The target is a putative zinc ribbon domain-containing protein from Bacteroidota.

Target sequence: MENKIICQSCGMPLDTEAVKGTEKNGLKSNEYCKYCYEDGTFKNPKMNLEDMENNVKNQMKKLELHEYAIQKAVNILPALKRWKSN

Starting antibody Fv, with each chain numbered sequentially: VH: EVQLVESGAEVKKPGASVKVSCKASGYTSTLYLMHWVRQAPGQRLEWMGWILDEYDAIKYSQKFQDRVTITRDTSASTAYMELSSLRSEDTAIYYCARMDIFFLLAGGSSDTGPEFYWGQGTLVTVSS VL: QSALTQPASVSGSPGQSITISCTGTSSDVLSSDDISWFQQHPGKAPKLMLYDVSKRPSGVSSRFSGSKSGNTASLTISGLQAEDEADYYCSSDFPSYVMVFGGGTKLTVL

Predicted structure:
Amino acid sequence: MENKIICQSCGMPLDTEAVKGTEKNGLKSNEYCKYCYEDGTFKNPKMNLEDMENNVKNQMKKLELHEYAIQKAVNILPALKRWKSN
Amino acid sequence: EVQLVESGAEVKKPGASVKVSCKASGYTSTLYLMHWVRQAPGQRLEWMGWILDEYDAIKYSQKFQDRVTITRDTSASTAYMELSSLRSEDTAIYYCARMDIFFLLAGGSSDTGPEFYWGQGTLVTVSS
Amino acid sequence: QSALTQPASVSGSPGQSITISCTGTSSDVLSSDDISWFQQHPGKAPKLMLYDVSKRPSGVSSRFSGSKSGNTASLTISGLQAEDEADYYCSSDFPSYVMVFGGGTKLTVL
């Protein structure tokens, strides 16, 4: 059965234990990836939603991906837990 | 931990083709570039191309673009590199190398870098 | 043509520091900070030692450091150890992750 979990900061999939971040007690996070979140804190705490949107956009443009794919990846970000309540 | 296991050594004649496989095992991210890099005896590393499965994106080296085809089988977690019209100077070790781009898209900070893994290499010998 | 030039070899004694240079043949090749360094022991696949000029991946000793000035990137190994004896390659993946490798430098430890 399909069970999809995405990082609530960057929108990338958390489909293995190895990409999950960690809580302060060392347990794996089911909400955030290891590149966003470690030891119960965000690794990029000064980043706001616009910064994350621009980063995803710029990195996908470097890969020369289609504009439609870029827009799809950016459009999910505002609804993620990290950004939704700010 | 990701492991990349490449297919076994090949001996080929000039004019033939070779297809090297690279199977990923362990955990896998869905967002990575699979690079193909070769190294002829006593020579430097030479990039051949990459494939990004998530968005059906492929990039080829200008040197190899007329002879190389990079493909994947998503269900088998396997990438392939096929080099046609082989010449003796194509004798080399062929590496697959996986670069995690998840880090870049996540806006990663300074104390965790990209995961970059290499296969063990596949020796392709082209001799008459 | 290679766009990145490295010395063919360098040597040092245990405990010393050594520096390996990587110079672009065009200023555009090293205009960005998308510079990596790879270590390769004989018969082994390369290993990433530095990325983004100076950043270390997890598990890489702080003895390895990097810098860039003008059109030259540098890898410095302090406290040289026997296991550091290997070939070292600089690379650039700007723009579209198209990798360009330097010619490689053989490091000999006494």
């Amino acid at each position: 059965m399909e069970n999809k979990i995405i990082c609530q900061s960057c929108g990338m999939p958390l489909d293995t234990e190895a990409v999950k971040g960690t809580e302060k007690n060392g347990l794996k996070s089911n909400e955030y990836c290891k590149y966003c979140y470690e030891d119960g804190t965000f690794k990029n705490p000064k980043m706001n939603l616009e910064d994350m949107e621009n980063n995803v956009k710029n990195q996908m443009k470097k890969l020369e991906l289609h504009e439609y794919a870029i827009q799809k990846a950016v459009n999910i970000l505002p609804a993620l837990k990290r950004w939704k309540s700010n | 931990e990701v492991q990349l296991v490449e297919s076994g050594a090949e001996v080929k004649k000039p004019g033939a083709s070779v297809k090297v496989s690279c199977k990923a095992s362990g955990y896998t991210s869905t967002l990575y570039l699979m690079h193909w890099v070769r190294q002829a005896p006593g020579q430097r590393l030479e990039w051949m191309g990459w494939i990004l499965d998530e968005y059906d994106a492929i990039k080829y080296s200008q040197k190899f673009q007329d002879r190389v085809t990079i493909t994947r089988d998503t269900s088998a977690s396997t990438a392939y590199m096929e080099l046609s019209s082989l010449r003796s100077e194509d004798t080399a070790i062929y590496y697959c190398a996986r670069m995690d781009i998840f880090f870049l898209l996540a806006g990663g900070s300074s104390d965790t870098g990209p995961e970059f893994y290499w296969g063990q290499g596949t020796l392709v010998t082209v001799s008459s | 043509q290679s766009a990145l030039t490295q010395p063919a070899s360098v040597s040092g004694s245990p405990g010393q520091s050594i520096t390996i240079s990587c110079t672009g043949t065009s200023s555009d090749v090293l205009s960005s900070d998308d510079i990596s360094w790879f270590q390769q022991h004989p018969g082994k696949a390369p290993k990433l030692m530095l990325y983004d000029v100076s950043k270390r991946p997890s598990g890489v000793s702080s003895r390895f450091s990097g810098s860039k000035s003008g059109n030259t990137a540098s890898l410095t190994i302090s406290g040289l150890q026997a296991e550091d004896e290997a070939d070292y390659y600089c690379s650039s993946d700007f723009p579209s992750y198209v990798m360009v490798f330097g010619g490689g430098t053989k490091l000999t430890v006494l």

All structures and binding effects here were predicted by computer, and none was measured in an experiment.

## Heavy-chain Leu33Arg and Gly108Val

Heavy-chain Leu33Arg and Gly108Val ranked far lower than the starting design, which remained the reference. Leu33 had rested against target Leu63, while Gly108 had no consistent partner. The mutant could not be placed reliably on the target. A charge beside a hydrophobic patch or a stiffer CDR-H3 could have been responsible, but the substitutions were not tested separately.

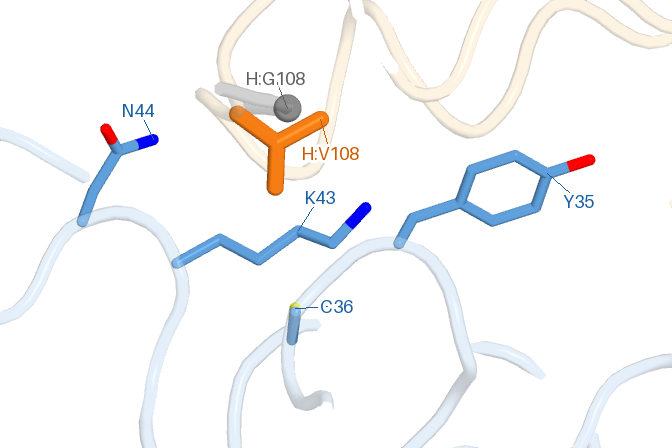
Heavy-chain Gly108Val near target Tyr35, Cys36, Lys43 and Asn44, with the old side chain gray, the new one orange and target residues blue. Each close-up shows one of several predicted models, with close polar atoms joined by dashes; the text goes by what most predictions agree on, which may be fewer bonds.

## Heavy-chain Leu52His and Ala106Glu

Combining heavy-chain Leu52His with Ala106Glu greatly reduced predicted binding. In the reference, Leu52 grazed target Leu63 and Leu65, and Ala106 sat against target Cys10. No trustworthy complex emerged for the mutant. Both substitutions put larger polar groups where nonpolar ones had been, and either may have been difficult to bury.

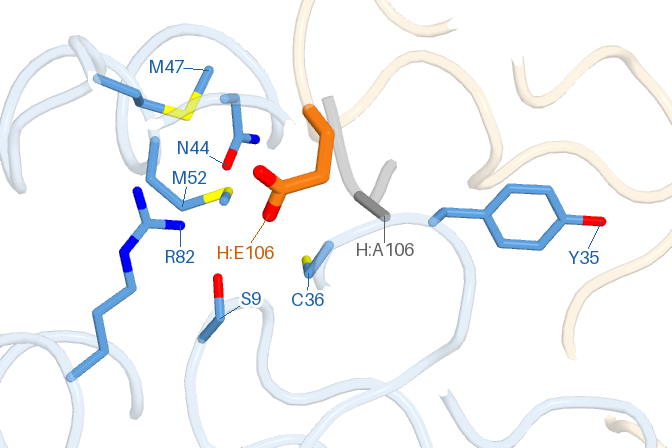
Heavy-chain Ala106Glu laid onto the earlier design's pose, near target Tyr35, Cys36, Asn44 and Met52.

## Heavy-chain Ser109Gly

Heavy-chain Ser109Gly left predicted binding essentially unchanged. The serine had only brushed target Lys43, and glycine made no lasting contact, so the hydroxyl apparently contributed little. The reference was kept.

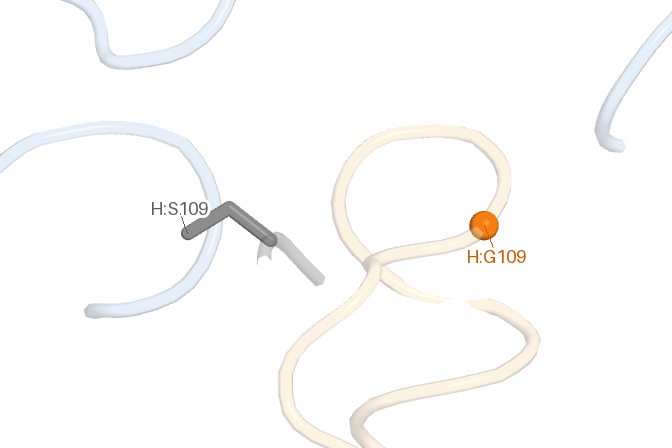
Heavy-chain Ser109Gly, with the old binder laid onto the new pose and no target residue close enough to draw.

## Heavy-chain Glu115Lys

The heavy-chain Glu115Lys mutant was expected to be a weaker binder. Glu115 had formed a salt bridge with target Lys34, whereas lysine found no stable partner. Hydrogen bonds from heavy-chain Asp100 to target Tyr35 and from light-chain Ser96 to the target Lys62 backbone also disappeared. Replacing an attraction with a like charge probably disturbed more than the immediate neighborhood.

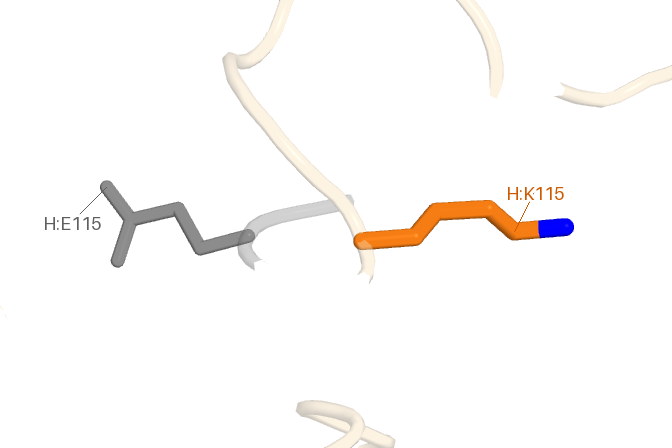
Heavy-chain Glu115Lys, with the old binder laid onto the new pose and no target residue within drawing range.

## Heavy-chain Ser109Asp

Heavy-chain Ser109Asp ranked level with the reference. Aspartate traded the faint contact with target Lys43 for a hydrogen bond to target Asn44, while heavy-chain Tyr27 lost touch with target Ala18. An exposed hydrogen bond competes with water, which may explain why it brought no net benefit.

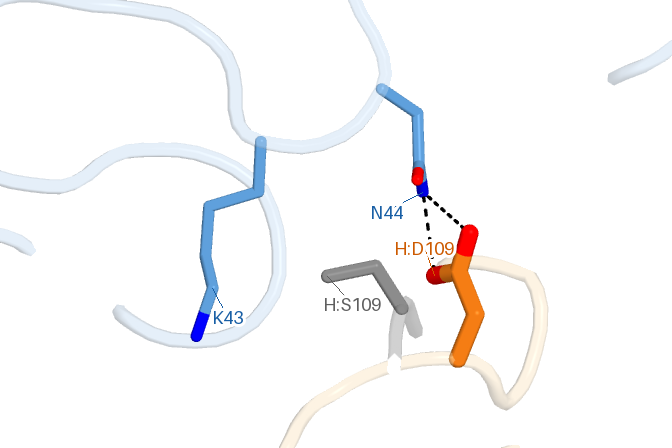
Heavy-chain Ser109Asp beside target Lys43 and Asn44.

## Heavy-chain Leu52Phe

With heavy-chain Leu52Phe, predicted binding was about the same. The ring made fuller contact with target Leu63 and Leu65 than leucine had, but the hydrogen bond from heavy-chain Asp100 to target Tyr35 was lost. This spot seemed to have room for a larger hydrophobic group without rewarding it.

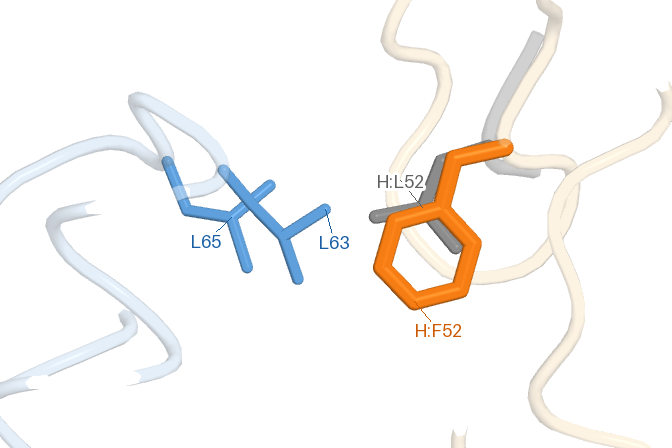
Heavy-chain Leu52Phe beside target Leu63 and Leu65.

## Heavy-chain Phe102Leu and light-chain Ser96Asp

Heavy-chain Phe102Leu with light-chain Ser96Asp ranked about equal to the reference. Leucine kept the ring's contacts with target Met12, Cys33 and Tyr35, exchanging Pro13 for Val19. Ser96 had hydrogen-bonded to target Glu64 and the Lys62 backbone, whereas aspartate lost those bonds and brought a negative charge close to Glu64.

Elsewhere, heavy-chain Thr30 gained a hydrogen bond to target Asp15, heavy-chain Glu54 a salt bridge to target Lys4, and heavy-chain Ala106 a backbone hydrogen bond to target Asn44. Gains and losses may have cancelled, and neither substitution was retained.

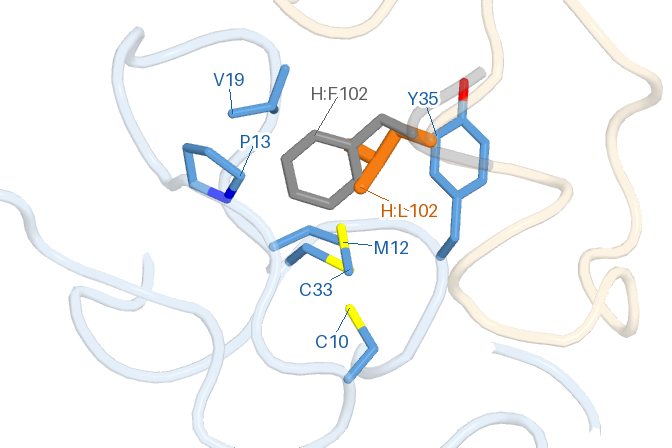
Heavy-chain Phe102Leu among target Met12, Pro13, Val19, Cys33 and Tyr35.

## Heavy-chain Ala57Val and Phe103Met

Predicted binding was largely unchanged by heavy-chain Ala57Val and Phe103Met. Valine, like alanine, only skimmed target Leu65, and methionine took over the ring's contact with target Tyr35, suggesting that position 103 did not need to be aromatic. Heavy-chain Leu31, Trp50 and Asp100 lost their respective contacts with target Met12, Leu63 and Tyr35, with no evident net cost.

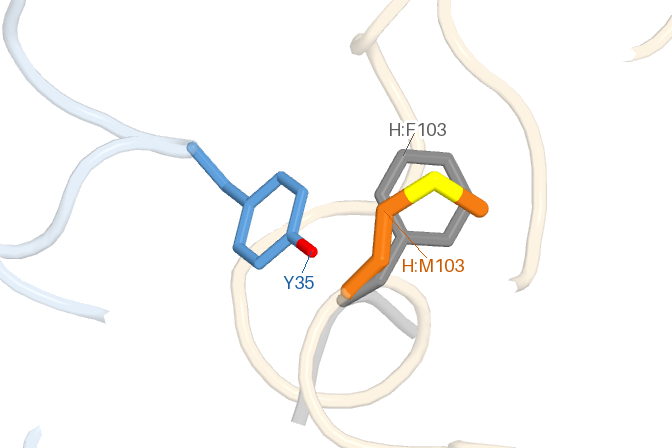
Heavy-chain Phe103Met beside target Tyr35.

## Heavy-chain Phe102His

Heavy-chain Phe102His was expected to be a much stronger binder and became the reference. Histidine still lay against target Met12, Cys33 and Tyr35, although the contact with target Pro13 went, as did that between heavy-chain Tyr27 and target Ala18. These contacts did not explain the gain. One possibility is that a smaller, more polar ring better suited this cysteine-rich loop surface.

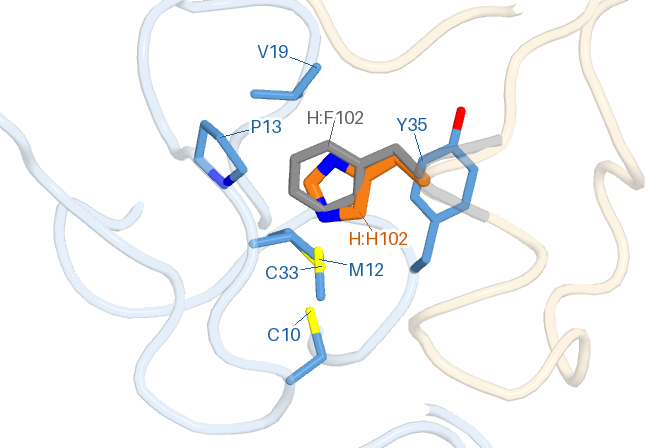
Heavy-chain Phe102His among target Cys10, Met12, Pro13, Val19, Cys33 and Tyr35.

## Heavy-chain Leu105Phe

Heavy-chain Leu105Phe improved predicted binding and was carried forward with His102. Leucine had touched target Met12 and Gln59, and its backbone had hydrogen-bonded to target Asn55. Phenylalanine preserved these interactions and also reached target Val56 and Met60, probably filling a hydrophobic recess beside the helix more completely.

The gain came despite lost contacts from heavy-chain Leu31 to target Pro13 and heavy-chain Ala106 to target Cys10. The salt bridge from heavy-chain Glu115 to target Lys34 also went, so it was apparently dispensable.

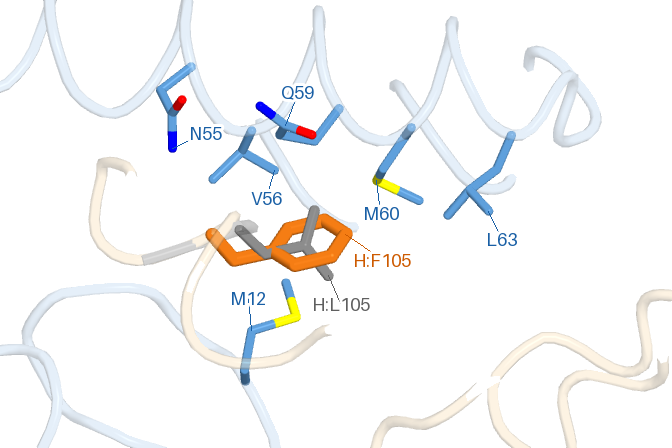
Heavy-chain Leu105Phe among target Met12, Asn55, Val56, Gln59, Met60 and Leu63.

## Heavy-chain Thr112Gln

The heavy-chain Thr112Gln mutant ranked alongside the reference and was not adopted. Threonine had leaned on target Tyr35, whereas the longer glutamine hardly met it. That contact was probably of minor importance.

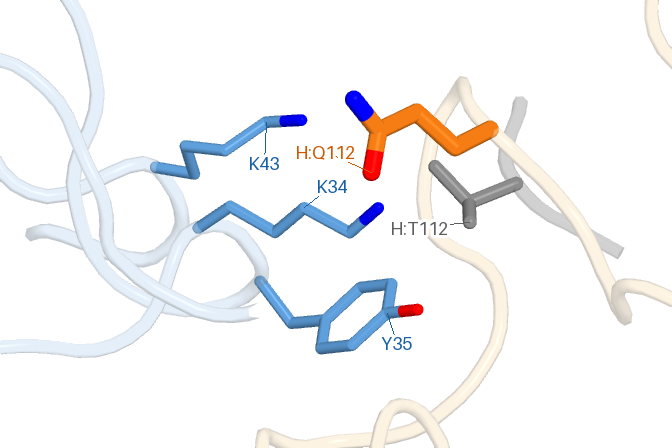
Heavy-chain Thr112Gln near target Lys34, Tyr35 and Lys43.

## Heavy-chain Leu31Lys and Ala106Lys

Heavy-chain Leu31Lys together with Ala106Lys was expected to be a far weaker binder. Leu31 had covered target Met12, while Ala106 by now sat against target Tyr35 with its backbone hydrogen-bonded to target Asn44. The mutant's binding mode was too uncertain to interpret. Either lysine might have forced a long, charged side chain into a close nonpolar contact.

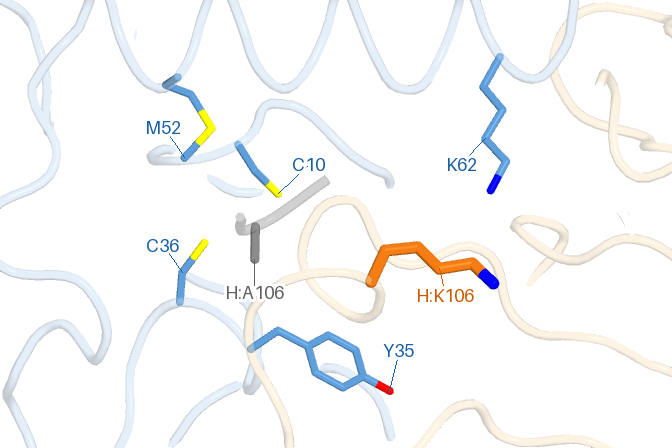
Heavy-chain Ala106Lys laid onto the earlier design's pose, near target Cys10, Tyr35, Cys36 and Met52.

## Light-chain Tyr97Phe

Light-chain Tyr97Phe made no appreciable difference to predicted binding. Both rings lay against target Lys62 and Leu63, suggesting that the hydroxyl was unnecessary. Heavy-chain Leu52 gained contact with target Leu63 and light-chain Asp93 formed a salt bridge with target Lys62, but the reference stayed in place.

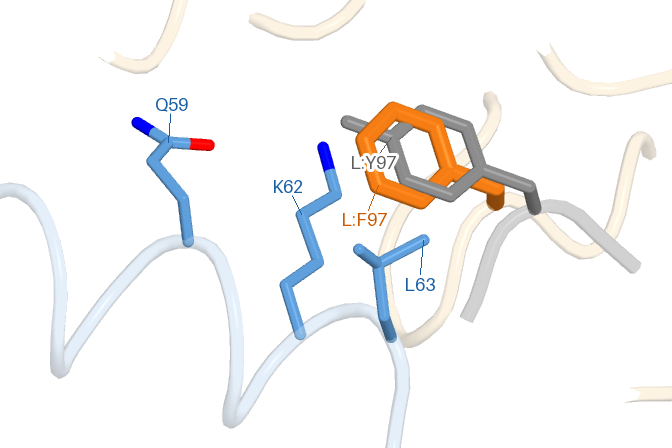
Light-chain Tyr97Phe beside target Gln59, Lys62 and Leu63.

## Heavy-chain Ala106Gly and light-chain Ser96Asp

Pairing heavy-chain Ala106Gly with light-chain Ser96Asp reduced predicted binding. Glycine gave up alanine's firm contact with target Tyr35 and its backbone bond to target Asn44, touching that region only loosely. Aspartate lost serine's backbone hydrogen bond with target Lys62 and again faced the like charge of target Glu64.

New contacts from heavy-chain Phe105 to target Cys10 and heavy-chain Glu115 to target Lys34 did not compensate. Ser96Asp had been tolerated alongside Phe102Leu, which cast some suspicion on glycine, but the different background left the cause open.

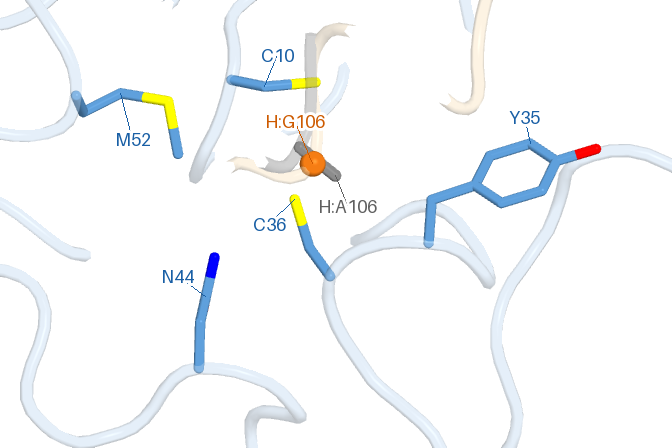
Heavy-chain Ala106Gly near target Cys10, Tyr35, Cys36, Asn44 and Met52.

## Heavy-chain Phe105Tyr and light-chain Tyr97His

Heavy-chain Phe105Tyr plus light-chain Tyr97His ranked much lower. Tyrosine lost phenylalanine's contacts with target Met12, Val56, Gln59 and Met60 and only grazed target Asn55. His97 kept target Leu63 but lost Lys62.

The changes spread through the heavy chain: His102 left target Met12 and Cys33, Ile101 left target Leu63, the Phe103 backbone bonded to target Asn55, and Tyr55 reached target Ala69. A hydroxyl that did not fit the hydrophobic recess could explain this rearrangement, though His97 may also have contributed.

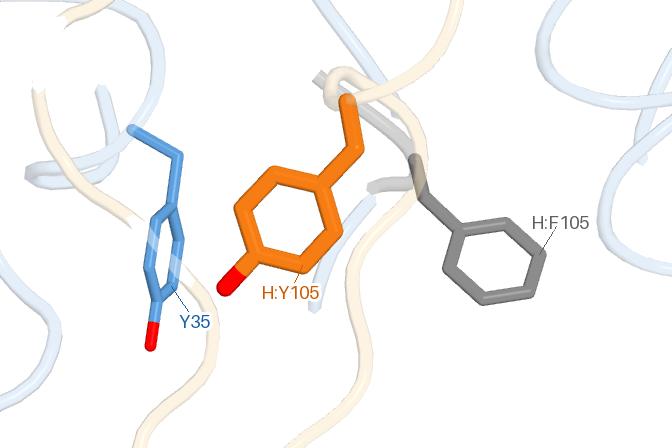
Heavy-chain Phe105Tyr with target Tyr35, the old binder laid onto the new pose.

## Heavy-chain Thr28Glu and Ala106Leu

Predicted binding fell sharply with heavy-chain Thr28Glu and Ala106Leu. Position 28 shifted from light contact with target Ala18 and Val19 to light contact with target Asp15 and Thr16. Leu106 kept alanine's contact with target Tyr35 and backbone bond to target Asn44. Heavy-chain His102 lost target Cys33, while heavy-chain Tyr27 and Glu115 regained target Thr16 and Lys34, respectively.

These modest changes did not account for so large a drop. Repulsion between Glu28 and target Asp15, or crowding by leucine, was possible.

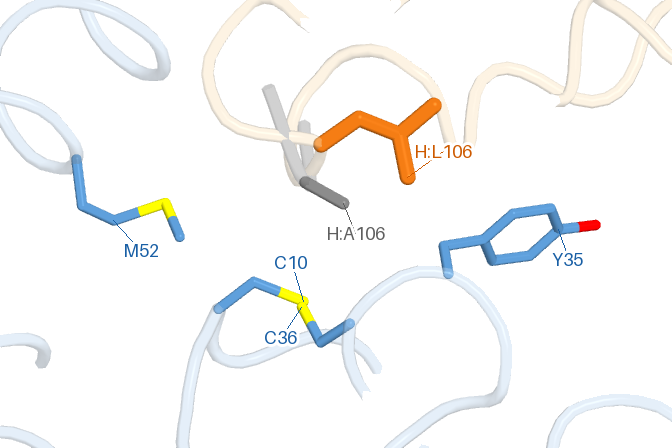
Heavy-chain Ala106Leu near target Cys10, Tyr35, Cys36 and Met52.

## Heavy-chain Leu52Ile and Phe103Arg

The mutant carrying heavy-chain Leu52Ile and Phe103Arg ranked higher and became the reference. Isoleucine settled against target Leu63, which leucine had only brushed. Arginine maintained the contact with target Tyr35, perhaps because its flat, charged end can lie against an aromatic ring.

Heavy-chain Thr28 gained close contact with target Ala18 and Val19, and heavy-chain Ser29 with Val19, while heavy-chain Leu33, Trp50 and Ile101 withdrew from target Leu63. The improvement could not be assigned to either substitution alone.

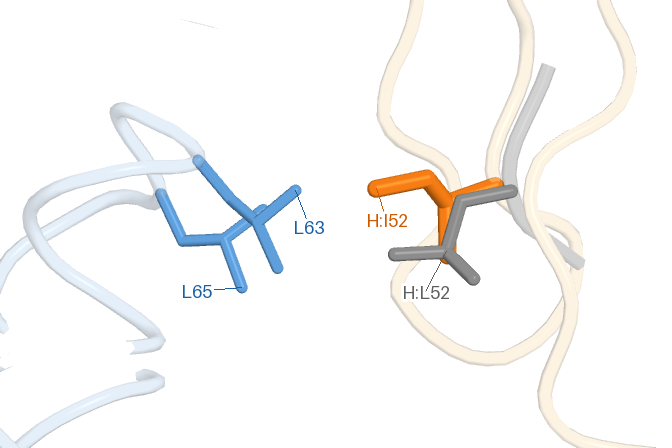
Heavy-chain Leu52Ile beside target Leu63 and Leu65.

## The resulting design

The best design carried heavy-chain Leu52Ile, Phe102His, Phe103Arg and Leu105Phe, with the light chain unchanged. It ranked far higher than the starting design, and its interface was predicted with confidence.

Final sequence: VH: EVQLVESGAEVKKPGASVKVSCKASGYTSTLYLMHWVRQAPGQRLEWMGWIIDEYDAIKYSQKFQDRVTITRDTSASTAYMELSSLRSEDTAIYYCARMDIHRLFAGGSSDTGPEFYWGQGTLVTVSS VL: QSALTQPASVSGSPGQSITISCTGTSSDVLSSDDISWFQQHPGKAPKLMLYDVSKRPSGVSSRFSGSKSGNTASLTISGLQAEDEADYYCSSDFPSYVMVFGGGTKLTVL

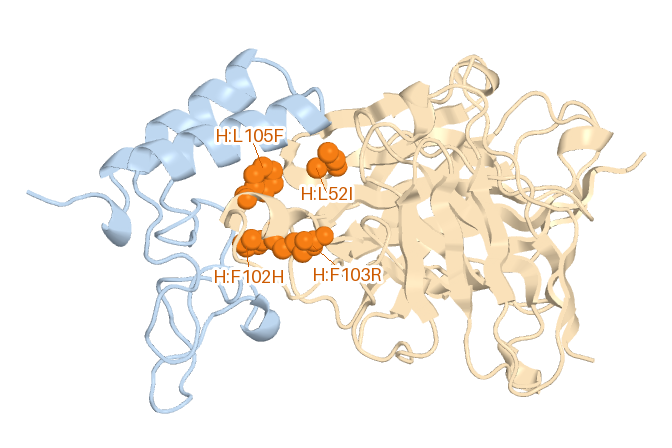
The whole final complex, with the target pale blue, the binder pale orange and side chains that differ from the start as orange spheres.

## What the predictions favored

The predictions favored an interface centered on CDR-H3. The clearest preferences were histidine at heavy-chain 102, against target Met12, Val19, Cys33 and Tyr35, and phenylalanine at heavy-chain 105, against target Met12, Val56, Gln59 and Met60. Backbone hydrogen bonds tied heavy-chain Leu104 and Phe105 to target Asn55, and heavy-chain Ala106 to target Asn44. Alanine looked safest at 106: every replacement ranked lower, although each came with a second substitution.

Around this core, the predictions favored nonpolar side chains at heavy-chain 31, by target Met12 and Pro13, and at heavy-chain 52, by target Leu63. Ile52 was favored jointly with heavy-chain Arg103 against target Tyr35. Light-chain 97 accepted tyrosine or phenylalanine against target Lys62 and Leu63, while heavy-chain 109 and 112 were tolerant of the changes tried.

Complementary charges lined the rim, with heavy-chain Glu54, Lys59 and Asp111 meeting target Lys4, Glu64 and Lys43, and light-chain Asp34 meeting target Lys62. The predictions argued against lysine at heavy-chain 115, near target Lys34. On the less certain evidence of paired substitutions, they also argued against charges at heavy-chain 28, 31, 33 and 106, and against adding a hydroxyl to heavy-chain Phe105.